Interviewer: The target is a histidine phosphatase family protein from Pontibacter, possibly a single domain of it.

Target sequence: MKRTLLRQVWLLLLLLTAAACRQSPGGQEGSVAVVNPVDNNAQPTVVYLVRHAEKDISNPSEQDPDLTPGGLARAEALRDLLEEQEIAALYTTKYKRNRSTLQPLAEAEGLQMKVYEAHSFNSLKDTILKDHAGQTVVVVGHSNTVLPIIEEFGAKRPVPDISETQYDYLFKVTVLPDGTATVVTVNYGVASR

Starting design, a 63-residue minibinder: DDDDDDDGDERRRRRLLRILLRMMRGMSPAGRERVIARLRRMFPQSDEMDQVLAEVRERLRRQ

Structure prediction before any mutation:
């Protein structure tokens, strides 16, 4: 069995579905299905953004440090804060501390995390608005990326900076169907000083 | 070019990356790891330093 055969079958399926769509004008018969997409498009998209929780700095040779015990407690506080939200997706960077910040929420929601490139702000925004329009997602970033991501959605920068010891901001970005974006800032878990 | 609209954090990160790549390009792999470890001890809380050092290691690994 050739691996290229599977690729050719996939391409043929694309051609057959195009022909089937032309022969089966589901748009006419499926006019009922077309009626309902407006309700999903009327819902705002909500993006919760946080920095990763407290990083363990005890081993300077560790290239990808994970969370402190306080950071693990903060990850659980994030899960508890968002427990009543219907979360559609979880976005993390490749760093262990970012994944660990989402781990309690991921387990509670039965969701796998999606990895994004930390500094690809436009691509992240476009992916979220394409795949999760009208839904709620959670994004874990870094002290130097969370505010640029908020701005990429079109919301006003809510604070001038996030210091390297600040872990307790949660930003709720709301993107309306017309593309208007706003942000609300709250604190969660143990206060950072 | 919209450099005036760039976030100050992004401009600083790119500048730091250029400086560290220039400094480390001529070092042995062992020498680079010693410098990286020293920088991590000096800036232990910095997300920016973590990101730049990871990128330096990746860029120089391809040589």
């Amino acid at each position: 069995m050739k691996r290229t055969l599977l690729r050719q079958v996939w391409l043929l399926l694309l051609l057959l579905t195009a022909a089937a769509c032309r022969q089966s004008p589901g748009g006419q018969e499926g006019s009922v299905a077309v009626v309902n997409p407006v309700d999903n498009n009327a819902q705002p998209t909500v993006v919760y953004l946080v920095r990763h929780a407290e990083k363990d700095i005890s081993n300077p040779s560790e290239q990808d440090p994970d969370l402190t015990p306080g950071g693990l407690a903060r990850a659980e506080a994030l899960r508890d804060l968002l427990e009543e939200q219907e979360i559609a997706a979880l976005y993390t960077t490749k760093y262990k501390r970012n994944r660990s910040t989402l781990q309690p929420l991921a387990e509670a929601e039965g969701l796998q995390m999606k990895v994004y490139e930390a500094h690809s702000f436009n691509s992240l925004k476009d992916t979220i608005l394409k795949d999760h329009a009208g839904q709620t997602v959670v994004v874990v970033g870094h002290s130097n990326t969370v505010l640029p991501i908020i701005e990429e959605f079109g919301a006003k920068r809510p604070v001038p900076d996030i210091s390297e010891t600040q872990y307790d901001y949660l930003f709720k970005v709301t993107v309306l169907p017309d593309g208007t974006a706003t942000v609300v800032t709250v604190n969660y878990g143990v206060a950072s000083r | 070019d919209d450099d005036d609209d760039d976030d100050g954090d992004e401009r600083r990160r790119r500048r730091l990356l250029r400086i560290l790549l220039r400094m480390m390009r001529g070092m042995s792999p062992a020498g680079r790891e010693r410098v990286i470890a020293r920088l991590r001890r000096m800036f232990p809380q910095s997300d920016e330093m973590d990101q730049v050092l990871a990128e330096v290691r990746e860029r120089l690994r391809r040589q």

How does it sit?

Designer: All structures and outcomes here are computed predictions, not measurements. From the binder's third helix, D47 forms salt bridges with target R51 and R97, hydrogen-bonds to H52 and S143, and rests against H142. Binder D50 pairs with target K55 and R97. The first helix meets target H119 and F121, while the second helix and following loop lie along the target loop carrying I57, P60 and Q63.

Interviewer: The first trial swaps Q45W and D47E. Besides D47's contacts, what is involved?

Designer: Binder Q45 lies against target I57 and hydrogen-bonds to Y167. The variant ranks far lower and has no reliable placement. Glutamate may be too long for the site, or tryptophan too bulky; this pair cannot separate them.

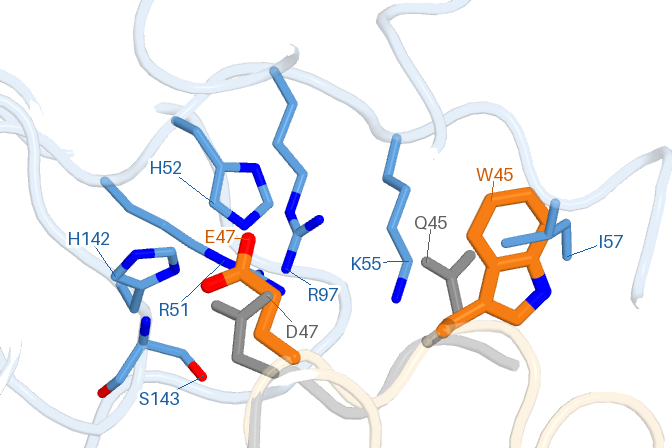
D47E and Q45W overlaid on the earlier pose near target R51, R97 and I57, with old side chains gray, new ones orange and target residues blue. In every panel, a dashed line is a polar contact in that particular model; the text goes by what most predictions agree on, which may be fewer bonds.

Interviewer: What about D47N with R57I, where binder R57 hydrogen-bonds to target Q63?

Designer: Predicted binding weakens sharply, and the pose becomes uncertain. Asparagine keeps aspartate's size without the charge that suits the target's arginines, though isoleucine also gives up a hydrogen bond.

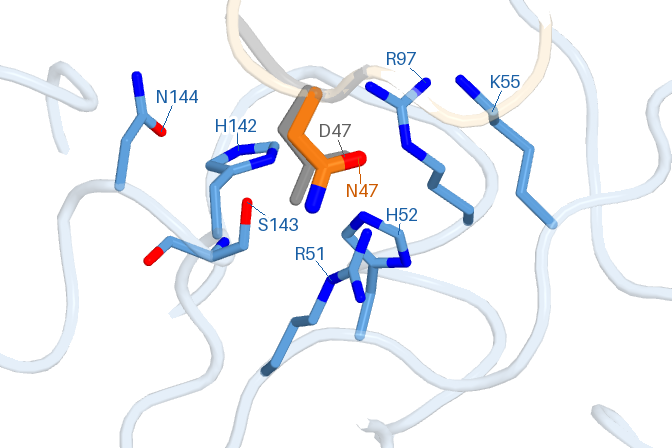
D47N overlaid on the earlier pose near target R51, H52 and R97.

Interviewer: And E10M with D47P?

Designer: Binder E10 hydrogen-bonds to target H119 and leans on F121. This pair ranks far lower, with no dependable pose. Neither methionine nor proline can reproduce a carboxylate's polar bonds, so both may contribute.

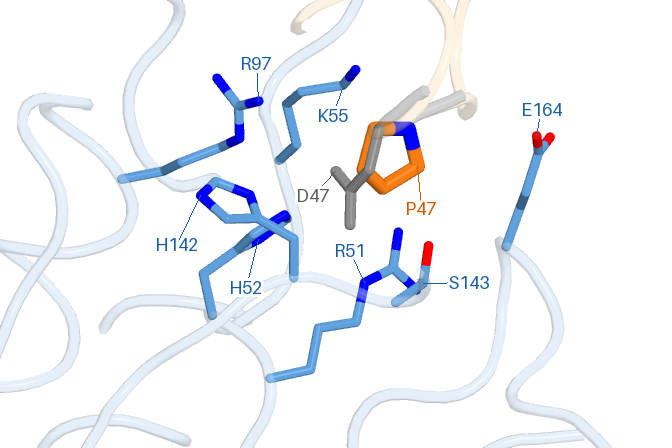
D47P overlaid on the earlier pose near target R51, R97 and H142.

Interviewer: Binder A54, in the third helix, only grazes target Y95. What does A54D do?

Designer: It ranks higher and becomes the best design so far. D54 forms a salt bridge with target K94, which probably outweighs a cost: the pose shifts, and binder R40 loses its hydrogen bonds to the backbone of target P60 and E62.

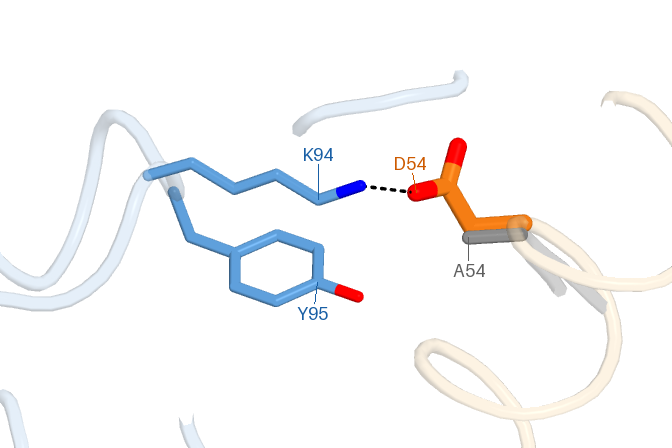
A54D beside target K94 and Y95.

Interviewer: With D54 in place, how does E33R fare?

Designer: Binder E33, in the second helix, just brushes target Q63. The ranking hardly moves, so the swap is dropped. R33 finds no lasting partner, suggesting that charge matters little here.

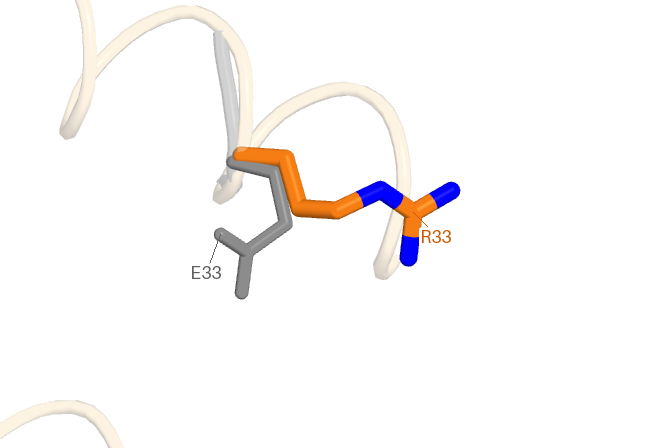
E33R with the old binder overlaid on the new pose, and no target residue close enough to draw.

Interviewer: What happens when R41Q accompanies D47P?

Designer: Binder R41 rests on target P60, and D47 holds its usual network. The result ranks far below the best design so far and cannot be placed with confidence. Proline at 47 is again a suspect, being uncharged and awkward in helices, but R41Q may share responsibility.

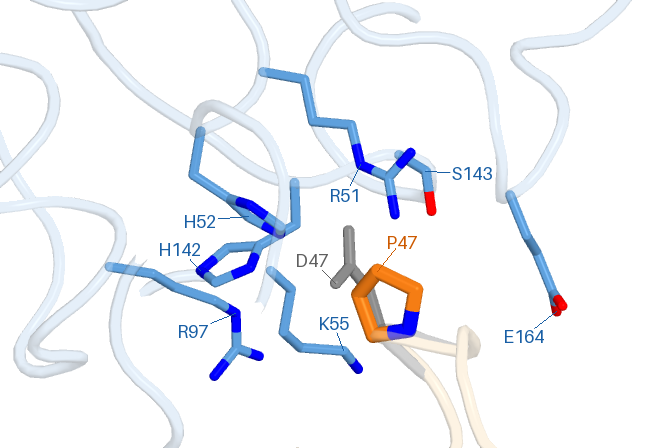
D47P overlaid on the earlier pose near target R51, H52 and R97.

Interviewer: Now D47E with E48I, where binder E48 lightly touches target N144?

Designer: That is predicted to weaken binding. The binder sits differently, with E47 making no consistent contact and I48 skimming target E84. Keeping the negative charge at 47 seems insufficient, at least beside this isoleucine.

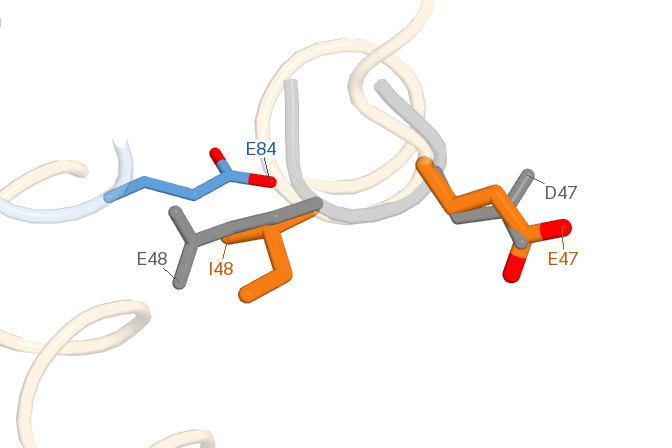
D47E and E48I near target E84, with the old binder overlaid on the new pose.

Interviewer: What if E33R comes with S46G?

Designer: Binder E33 brushes target Q63, and S46, in the loop, grazes target K55 and E164. The pair ranks lower. R33 has no stable contact, and G46 keeps those light ones. As the pose shifts, binder R40 and D47 gain hydrogen bonds to target E62's backbone and H142 respectively, while R57 loses its bond to target Q63. Since E33R alone is neutral, glycine is the likelier cause, perhaps by loosening the loop.

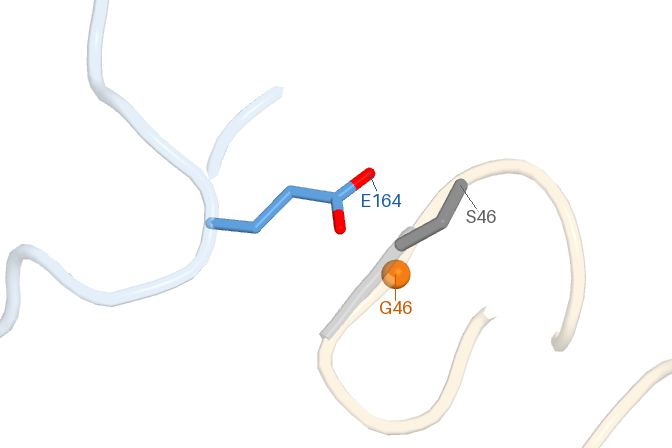
S46G near target E164, with the old binder overlaid on the new pose.

Interviewer: Binder I36, in the second helix, has no regular target contact. And I36V?

Designer: Predicted binding is essentially unchanged, and I36 stays. Valine makes no regular contact either, so trimming this side chain probably leaves the interface alone.

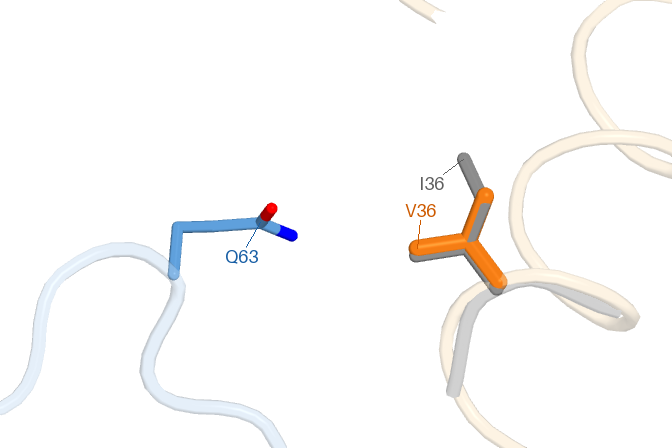
I36V with target Q63 nearby.

Interviewer: How about R13F with D50P?

Designer: Binder R13 lies against target H119 and hydrogen-bonds to it, while D50 bridges to target K55 and R97. The variant ranks far lower. F13 still lies against H119, but P50 merely grazes target Y95. Binder D47 trades target R97 for K55, and new backbone bonds involving R40 and S46 do not compensate. Lost charge and a distorted helix plausibly implicate proline, though it is not isolated.

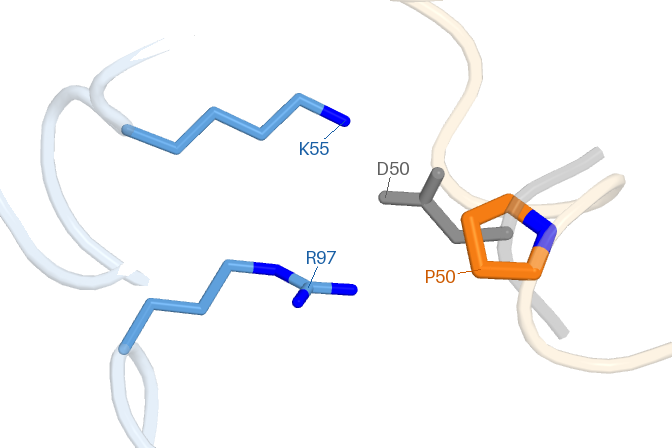
D50P near target K55 and R97.

Interviewer: Next come D9E and I36R. Where do those start?

Designer: Binder D9, in the first helix, sits near the like charge of target D161, and I36 is unengaged. Together the swaps are predicted to strengthen binding, giving a new best design so far. E9 remains near D161 but nestles against target N144 and P148 and forms a salt bridge with R157. R36 brushes target Q63, and binder R40 regains its bond to target E62's backbone. Glutamate's extra reach is a plausible explanation, but either swap may contribute.

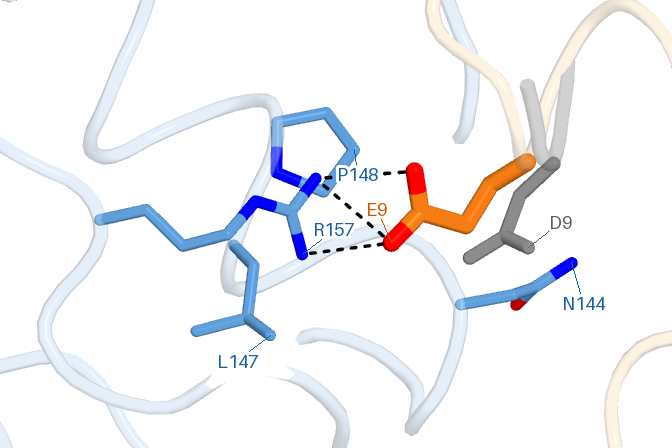
D9E among target N144, L147, P148 and R157.

Interviewer: On that design, what do D47L and E48Q do?

Designer: Binder D47 has its network plus a backbone bond to target E164, a nearby like charge; E48 grazes target N144 and E164. The pair ranks lower. In a different pose, L47 and Q48 only skim target R3 and E84 respectively. Leucine presumably cannot satisfy the charged, polar site.

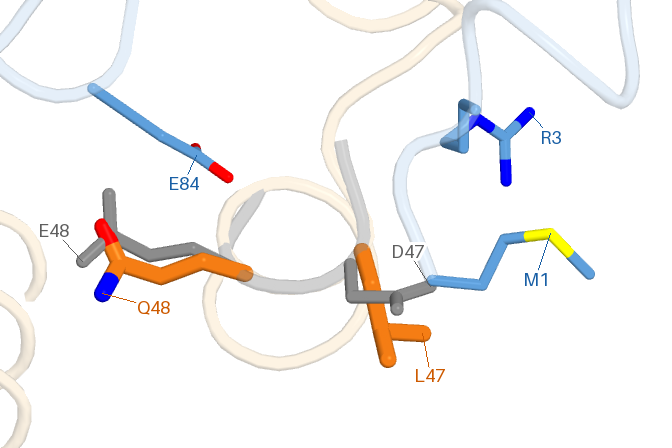
D47L and E48Q with target M1, R3 and E84, the old binder overlaid on the new pose.

Interviewer: Binder R40 rests on target P60 and hydrogen-bonds to E62's backbone. What about R40K?

Designer: It ranks about level, so arginine stays. Lysine keeps both contacts, suggesting that either long, positive side chain serves.

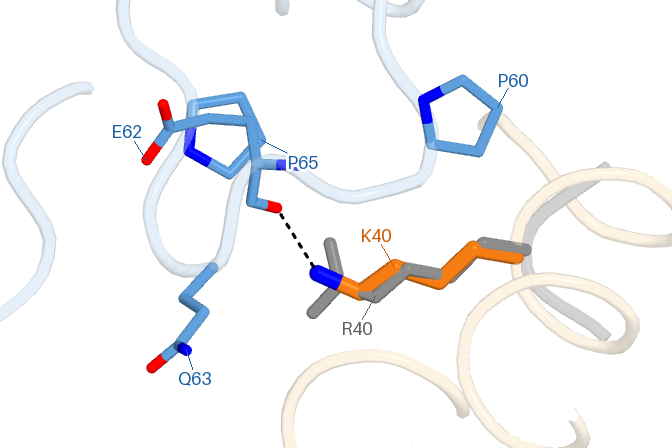
R40K beside target P60, E62 and Q63.

Interviewer: And D7P with R13Y?

Designer: Binder D7, in the opening loop, now has no persistent contact, while R13 touches and hydrogen-bonds to target H119. This ranks higher, and both swaps join the best design so far. P7 sits against target P148, and Y13 against H119 without the hydrogen bond. Ring-to-ring contact may help at both sites, but neither swap is tested alone.

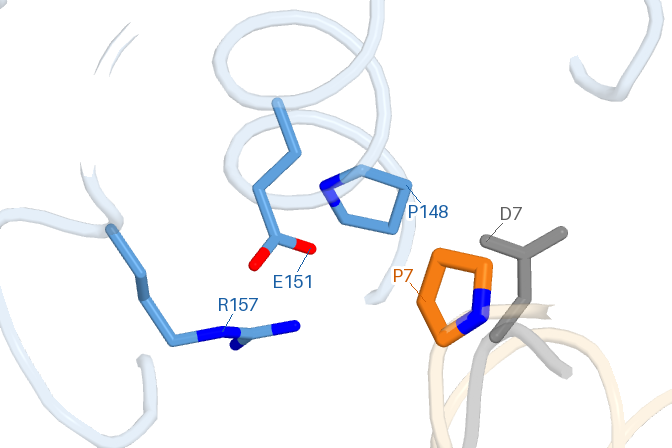
D7P near target P148, E151 and R157.

Interviewer: What does E48A do by itself?

Designer: Binder E48 makes only glancing contact with target N144. The swap leaves predicted binding about the same and is not kept. Alanine tucks against N144, so the glutamate appears dispensable.

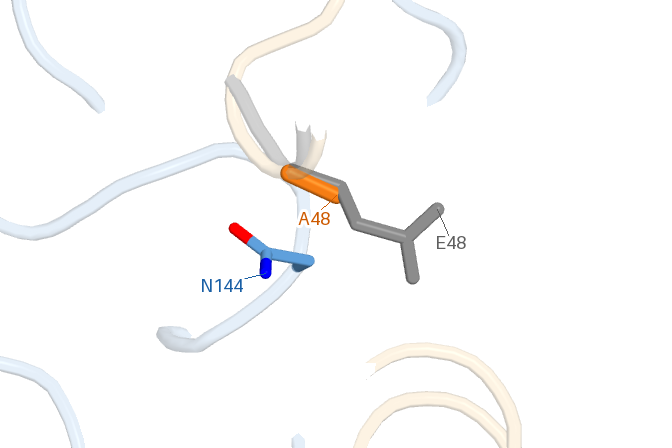
E48A beside target N144.

Interviewer: Binder Y13 lies against target H119. What about Y13A?

Designer: Binding is predicted to weaken, so tyrosine stays. A13 no longer holds contact with the target, and binder R40 and Q45 stop resting on target Q63 and I57 respectively. A side chain large enough to reach H119 probably steadies the wider interface.

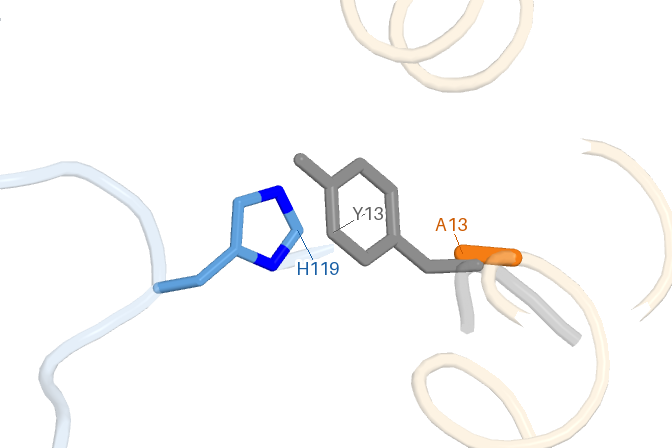
Y13A near target H119.

Interviewer: And D47E with E48R?

Designer: Beforehand, binder D47 bridges to target R51 and R97, and E48 grazes target N144. The variant ranks far lower. The binder adopts another pose, where R48 forms a salt bridge with target E84 and E47 only brushes it. That bridge apparently cannot replace the aspartate's network, although the charge reversal at 48 may also hurt.

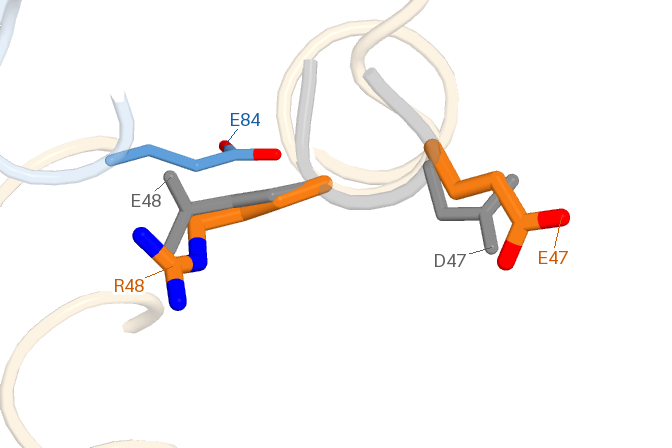
D47E and E48R near target E84, with the old binder overlaid on the new pose.

Interviewer: Which design comes out best overall?

Designer: The one carrying D7P, D9E, R13Y, I36R and A54D. It ranks far higher than the start, with a confidently predicted interface.

Final design: DDDDDDPGEERRYRRLLRILLRMMRGMSPAGRERVRARLRRMFPQSDEMDQVLDEVRERLRRQ

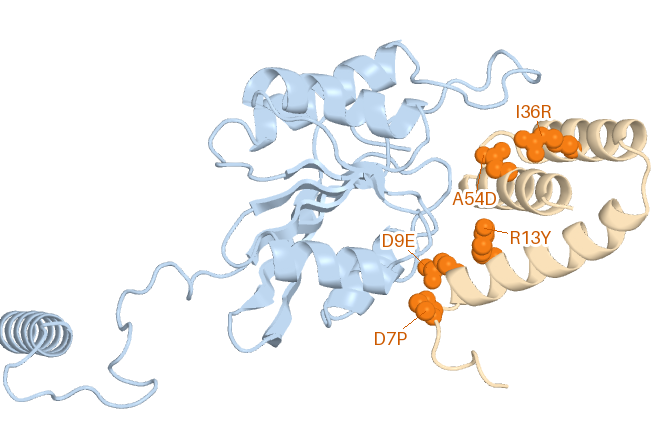
The whole final complex, with the target pale blue, the binder pale orange and side chains changed from the start as orange spheres.

Interviewer: So what does this target want from a binder?

Designer: The predictions favor short, acidic side chains at binder positions 47 and 50, facing target R51, K55 and R97. Every variant replacing D47 ranks lower and loses or changes its pose, though each carries a second swap. Aspartate also suits position 54, which in the final model hydrogen-bonds to target Y95 instead of pairing with K94. Binder Q51 adds hydrogen bonds to target H119 and N144.

In and just before the first helix, they favor proline at 7 against target P148, glutamate at 9 reaching R157, and a large side chain such as tyrosine at 13, joining binder E10 against target H119. Along the target's P60 to Q63 stretch, long, positive side chains fit: arginine at 36, 41 and 57, and arginine or lysine at 40.

Position 33 tolerates arginine, and 48 tolerates alanine. The predictions argue against alanine at 13 and, less directly, against glycine at 46, proline at 50 and any replacement of the aspartate at 47.